The target was a thiamine phosphate synthase/TenI domain-containing protein from Rhodospirillales.

Target sequence: MSAGIAAECLAVKRRHKSRLPNLWLLTDQQRCPNPLAAILRLPRHGRAGVLIRHHLPPDQRSTIIRLCHARGIALVIAGATESGAHLRGGRWHDARRPRRGLLTASAHNQIELQNAMRRHVDLVFLSPAFATSSHPGARPLGSVRWARLARSIKLPVLALGGIQPRSLRRLGRFCAGAGGIGLFNATED

Starting minibinder sequence: MSERRRRIERDKPAWLIDLISLVRDIAKQYNSANSAGSEEFREALREFVREELRDIEREYRRRLREA

All structures described here, and every rise, fall or lack of change in binding, were computational predictions rather than measurements.

## Candidate 1: D25S/Q29V

With D25S/Q29V in the binder's first helix, computed binding went down sharply. In the starting design, D25 formed a salt bridge with target R66, while Q29 lay against target T63 and hydrogen-bonded to both that residue and the backbone of target D59. Serine carries no charge, and the valine side chain cannot hydrogen-bond. The candidate could not be placed reliably on the target, probably because of lost polar contacts, though the pair did not reveal which loss mattered more.

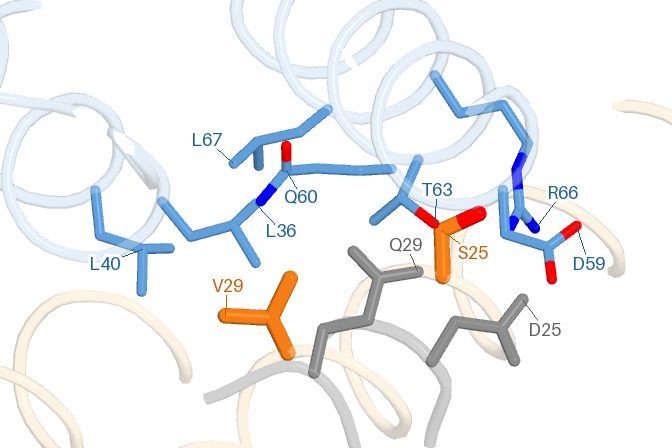
D25S/Q29V laid onto the parent's pose near target D59, T63 and R66, with old side chains in gray, new ones in orange and target residues in blue. In every panel, a dashed line is a polar contact in that particular model; a bond that most other predictions lack is treated as absent in the text.

## Candidate 2: V23A/A44L

The substitutions V23A/A44L made computed binding go up. Position 23, in the first helix, had no consistent contact with the target as either valine or alanine. In the second helix, A44 had reached only target L40, whereas leucine lay against target A37, L40 and R41. A larger aliphatic group plausibly covered this patch more fully, although V23A may have contributed indirectly. The gain came despite the loss of contacts between binder Y30 and target A37, binder L45 and target L40, and binder E51 and target R44 (a salt bridge). This candidate became the parent sequence.

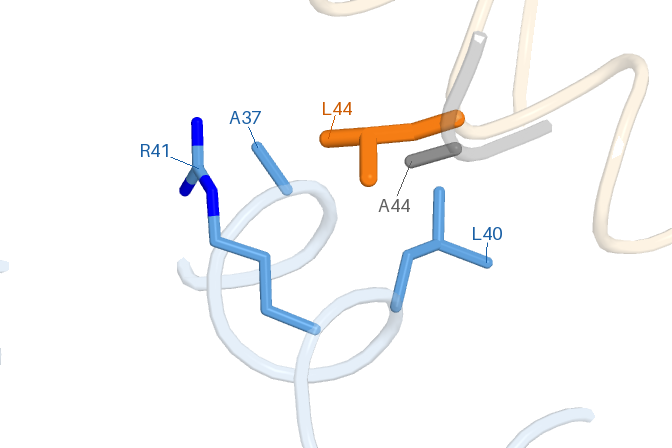
A44L beside target A37, L40 and R41.

## Candidate 3: S21Y/L45V

Computed binding went far down with S21Y/L45V. In the first helix, S21 had hydrogen-bonded to target R66, which the much larger tyrosine merely grazed. Position 45, in the second helix, was only marginally in contact with target L40 before and after. Binder A33 also lost its contact with target N34. The missing hydrogen bond may have played a part, as may valine's lower helix propensity, but these modest contact changes did not fully explain so large a fall.

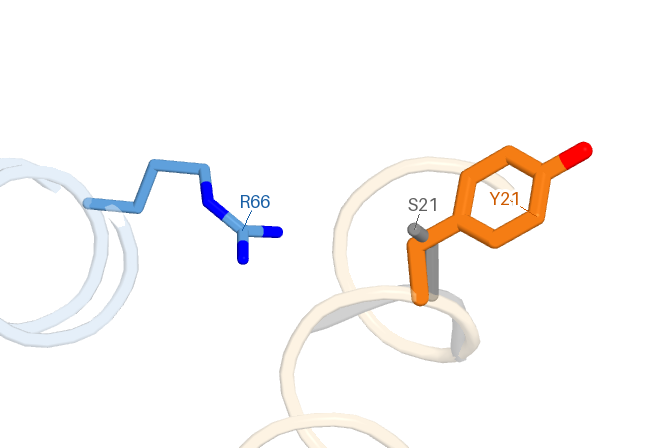
S21Y next to target R66.

## Candidate 4: L22W/I26R

L22W/I26R, both in the first helix, sent computed binding steeply down. In the parent sequence, L22 rested against target R66 and L67, and I26 against target L36 and L67, forming a largely hydrophobic contact. The candidate had no dependable bound structure. Tryptophan may have been too bulky, and arginine would have brought a charge up against the target's leucines; either could have disrupted the fit.

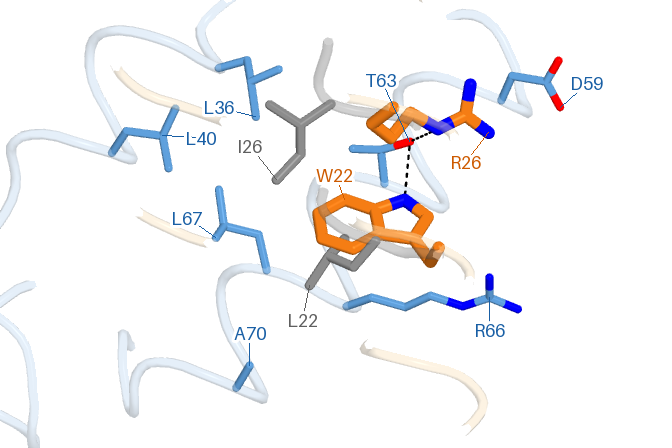
L22W/I26R with target residues including L36, R66 and L67.

## Candidate 5: L22E/L44M

The pair L22E/L44M produced a large drop in computed binding. The leucines being replaced had contacted target R66 and L67 from position 22, and target A37, L40 and R41 from position 44. No trustworthy arrangement of the complex emerged. Glutamate might seem a natural partner for target R66, but it would also have placed a charge beside target L67. Methionine remained hydrophobic and was the milder change chemically, though its effect was not separated out.

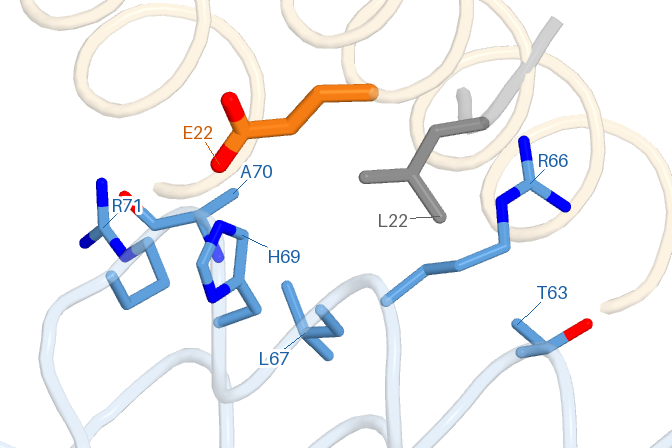
L22E laid onto the parent's pose near target R66, L67 and A70.

## Candidate 6: Q29F/E52T

For Q29F/E52T, computed binding went down by a wide margin. The side chain of Q29 had hydrogen-bonded to target T63 and the backbone of target D59 while lying against target Q60 and T63, and its own backbone had bonded to target N34. In the second helix, E52 had formed salt bridges with target R44 and R71. Phenylalanine cannot reproduce the amide's hydrogen bonds, nor threonine the salt bridges, and the binding mode became uncertain. Both candidates that had replaced Q29 with a nonpolar residue had now fared badly, each with a second substitution alongside.

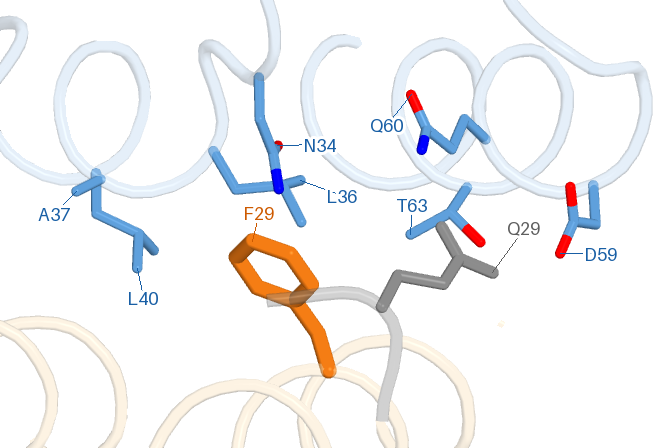
Q29F laid onto the parent's pose near target N34, D59, Q60 and T63.

## Candidate 7: N34L/E51Q

N34L/E51Q brought computed binding down heavily. Binder N34, in the loop between the helices, had brushed target N34, and leucine kept no regular contact there. In the second helix, Q51 lay against target R44 as E51 had, but the salt bridge to target R71 became a hydrogen bond from a neutral amide. The binder also moved on the target, and its L44 lost contact with target A37. Weaker electrostatic attraction or an altered loop could have caused that displacement.

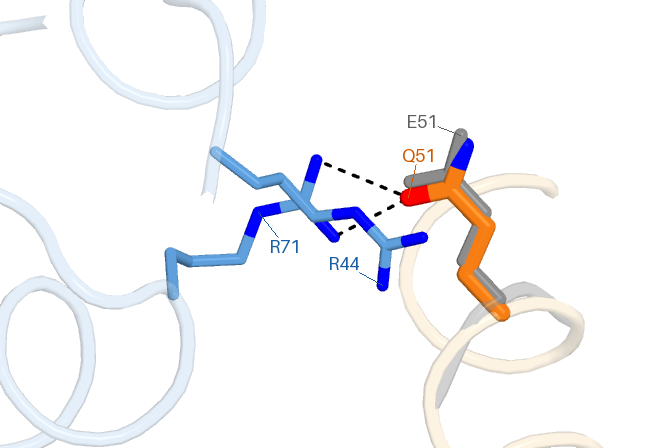
E51Q with target R44 and R71.

## Candidate 8: F48W/E51G

Computed binding went down markedly when F48W/E51G was introduced into the second helix. Tryptophan contacted target L40, L67 and R71, just as phenylalanine had. Glycine gave up the side-chain contact of E51 with target R44 and its salt bridge with target R71, offering instead a backbone hydrogen bond to target R44. Binder D55 and E59 gained contacts with target W92, while binder A33 lost target N34. The missing carboxylate and glycine's tendency to destabilize helices were plausible causes, although the larger ring at position 48 may also have fitted less well.

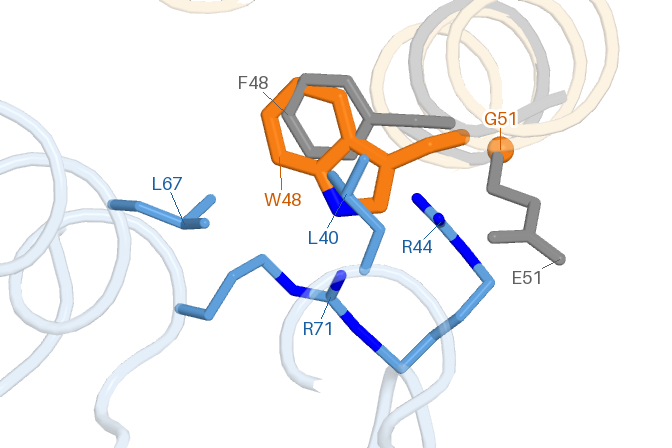
F48W/E51G with target L40, R44, L67 and R71, the parent binder laid onto the new pose.

## Candidate 9: F41I/F48N

With F41I/F48N, also in the second helix, computed binding fell a long way. F41 had covered target A37 and L40, and F48 had spanned target L40, L67 and R71. Isoleucine has a smaller, branched surface, and asparagine is both short and polar. The candidate found no convincing position on the target, consistent with a need for substantial nonpolar surface around target L40.

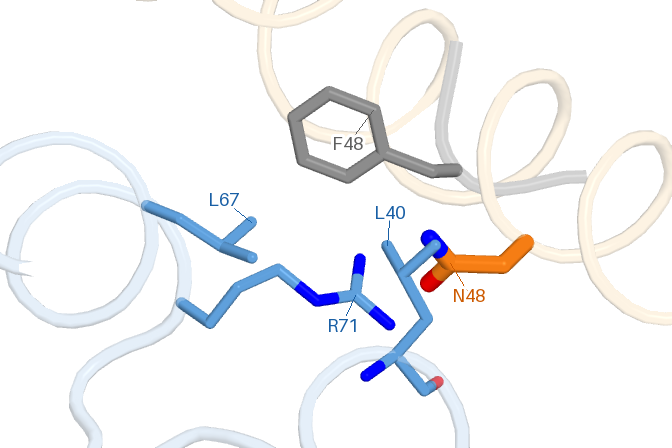
F48N laid onto the parent's pose near target L40, L67 and R71.

## Candidate 10: L45K/E52L

The second-helix substitutions L45K/E52L drove computed binding down strongly. L45 had been at the fringe of target L40, and E52 had paired with target R44 and R71. The new contacts could not be read because the modelled complex was unreliable. Together the substitutions made this helix more positive opposite an arginine-rich surface, and lysine may also have disturbed the nonpolar packing around position 45.

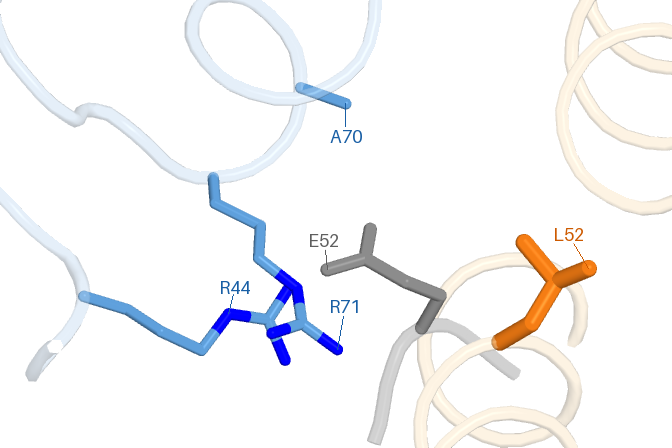
E52L near target R44, A70 and R71.

## Candidate 11: F48I/E51H

Under F48I/E51H, computed binding went down greatly, and the binder's placement was left in doubt. Isoleucine preserved the hydrophobic character of F48 but lacked the broad ring that had reached target L40, L67 and R71. Histidine could not supply the negative charge with which E51 had engaged target R71. Every candidate altered at position 48 or 51 had lost heavily, suggesting a demanding stretch of the second helix, though neither position had been changed alone.

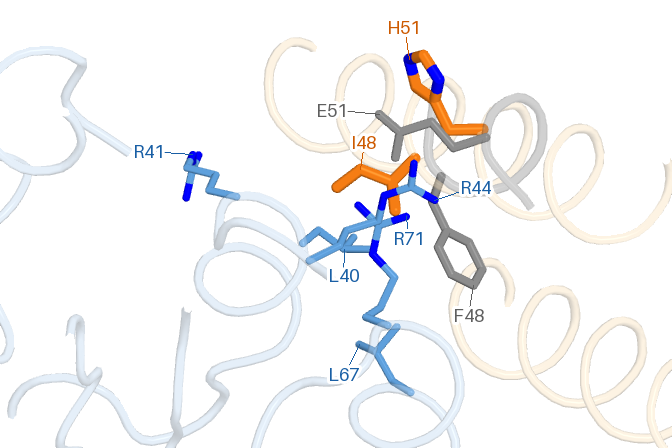
F48I/E51H laid onto the parent's pose near target L40, R44, L67 and R71.

## Candidate 12: D25S/E40R

D25S/E40R left computed binding essentially unchanged. In the first helix, S25 rested against target T63 instead of forming a salt bridge with target R66, which gained a hydrogen bond to the backbone of binder D18. In the second helix, the salt bridge from E40 to target R41 gave way to an arginine close to that same positive charge. These ion pairs therefore appeared dispensable, perhaps because exposed charges are screened by water. The tolerance of D25S here pointed toward Q29V as the likelier problem in the first candidate, although the parent sequences differed. Neither substitution was kept.

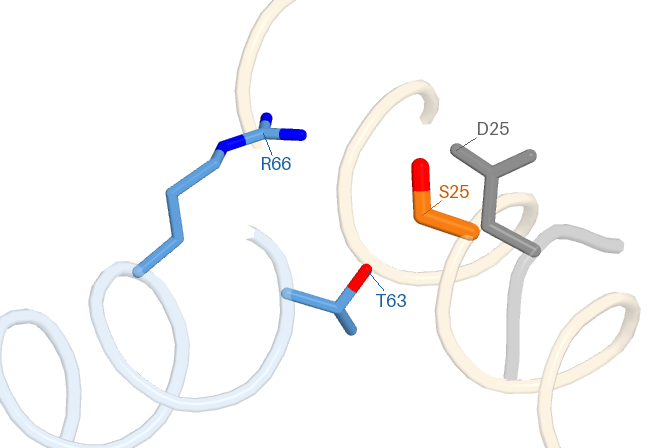
D25S beside target T63 and R66.

## Candidate 13: P13R/D18E

Computed binding went up with P13R/D18E, both in the first helix. D18 had only just reached target R66, but glutamate, longer by one methylene group, formed a salt bridge with it and also lay against target W92. The added reach offered a likely explanation. Position 13 had no persistent target contact in either form, yet replacing proline may have steadied the helix, so the credit could not be assigned to D18E alone. Both substitutions were carried forward in the new parent sequence.

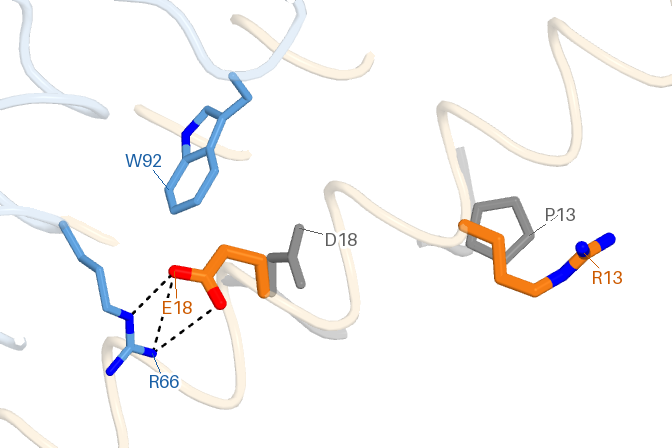
P13R/D18E with target R66 and W92, the parent binder laid onto the new pose.

## Candidate 14: S32A/A33S

Computed binding held about level after S32A/A33S, at the end of the first helix. Position 32 stayed clear of the target. A33 had only skimmed target N34, whereas the serine lay against it and formed a hydrogen bond; meanwhile, binder F41 lost contact with target A37. The gain and loss may have offset each other, or a hydrogen bond at this edge may have been worth little. The parent sequence was retained.

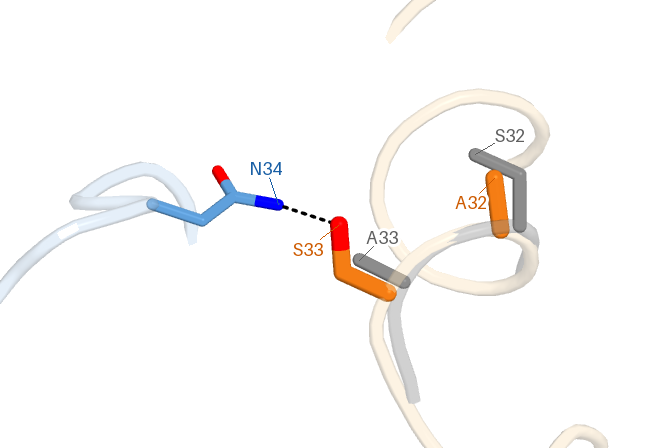
S32A/A33S near target N34.

## Candidate 15: K28R/S35E

K28R/S35E made no appreciable difference to computed binding and was not adopted. K28, in the first helix, had no lasting contact with the target, and arginine made only a glancing one with target D59. Loop position 35 remained out of contact as either serine or glutamate. Both sites seemed to lie outside the working interface, where exchanging polar residues had little consequence.

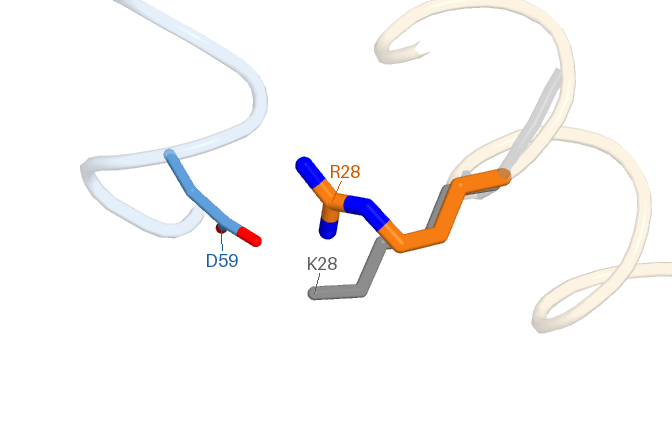
K28R near target D59.

## Candidate 16: K28R/L53R

The combination K28R/L53R also kept computed binding about where it was. This time R28 did not engage the target, and position 53 in the second helix made no stable contact before or after. Binder E51 no longer lay against target R44, at no evident cost. Added positive charge thus appeared acceptable at a site away from the target. The parent sequence stayed the same.

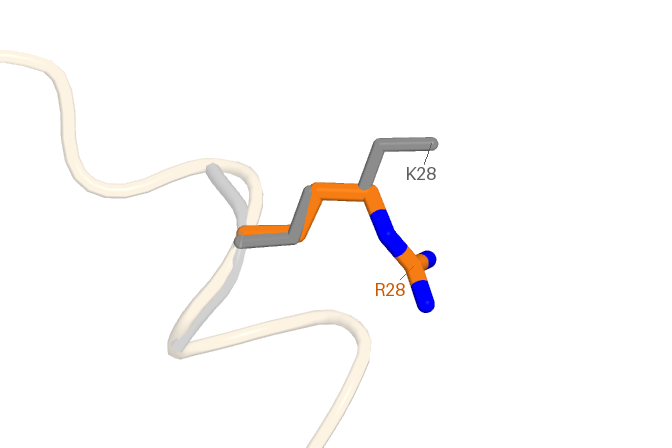
K28R, with no target residue close enough to be drawn.

## Candidate 17: Q29V/S35E

Q29V/S35E took computed binding far down. Valine lost the hydrogen bonds of Q29 to target T63 and the backbone of target D59, along with the contact with target Q60, and lay instead against target T63, R66 and L67. E35 again made no regular contact. The binder settled differently, losing the contacts of W15 with target W92 and of I26 with target L36, as well as a hydrogen bond from E52 to target W92. Since S35E had been tolerated alongside K28R, Q29V was the probable cause. The glutamine's directional bonds seemed to hold the first helix in register in a way that nonpolar contact could not.

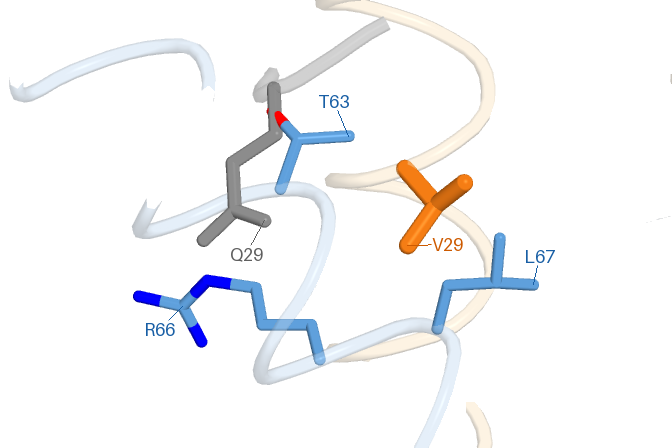
Q29V with target T63, R66 and L67, the parent binder laid onto the new pose.

## Candidate 18: E52N/R63E

With E52N/R63E in the second helix, computed binding moved neither up nor down to any real degree. E52 had formed salt bridges with target R44 and R71 and had both hydrogen-bonded to and rested against target W92; asparagine only brushed target A70. Binder R63 had grazed target H93, and glutamate lost that contact. Binder F48 gained target A70, while binder I56 and E59 lost target W92 and H93, respectively. The contacts did not explain why so many losses cost so little. The result suggested that the earlier falls with E52T and E52L owed more to their partner substitutions, or to those particular side chains, than to the missing charge. The candidate was not carried forward.

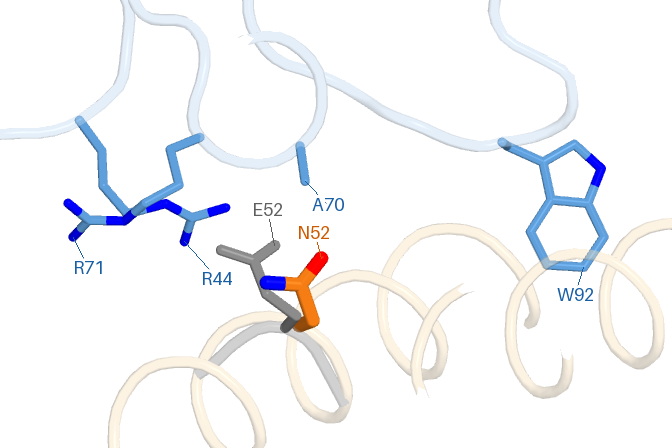
E52N near target R44, A70, R71 and W92.

## What the predictions favored

The best design was candidate 13, which carried P13R/D18E/V23A/A44L. Its computed binding was far above that of the starting design, and its interface was predicted with confidence.

Final sequence: MSERRRRIERDKRAWLIELISLARDIAKQYNSANSAGSEEFRELLREFVREELRDIEREYRRRLREA

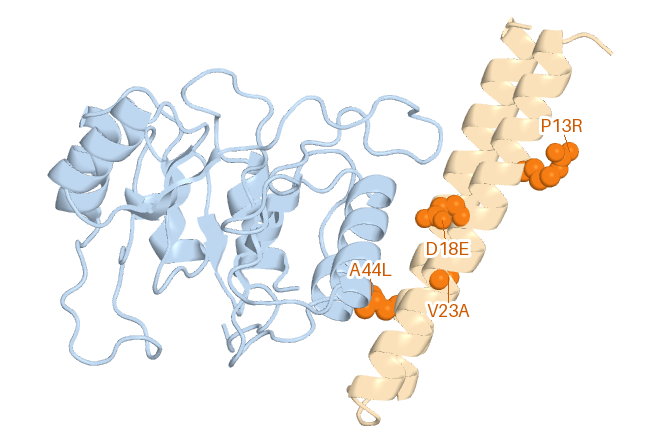
The final complex, with the target in pale blue, the binder in pale orange and the side chains that differ from the start as orange spheres.

Because substitutions came in pairs, the preferences at individual positions remained inferences. The predictions favored a hydrophobic center over target L36, A37, L40 and L67, supplied by aliphatic side chains at binder positions 22, 26 and 44 and phenylalanines at 41 and 48. Beside it, the best-supported polar requirement was binder Q29, hydrogen-bonding to target T63 and the backbone of target D59.

Around that center, the predictions favored acidic residues able to reach the target's arginines, particularly binder E18 for target R66 and binder E51 for target R71, along with the small hydrogen-bonding binder S21 beside target R66. Binder W15, E18, L19, E52 and I56 extended the interface over target W92. The salt bridges from binder D25, E40 and E52 appeared less essential, and binder positions 28, 32, 33, 35, 53 and 63 tolerated the changes tried.

The changes to avoid, by these predictions, were charged or oversized residues in the hydrophobic center, smaller replacements for its phenylalanines, nonpolar residues at binder position 29 and loss of the carboxylate at binder position 51.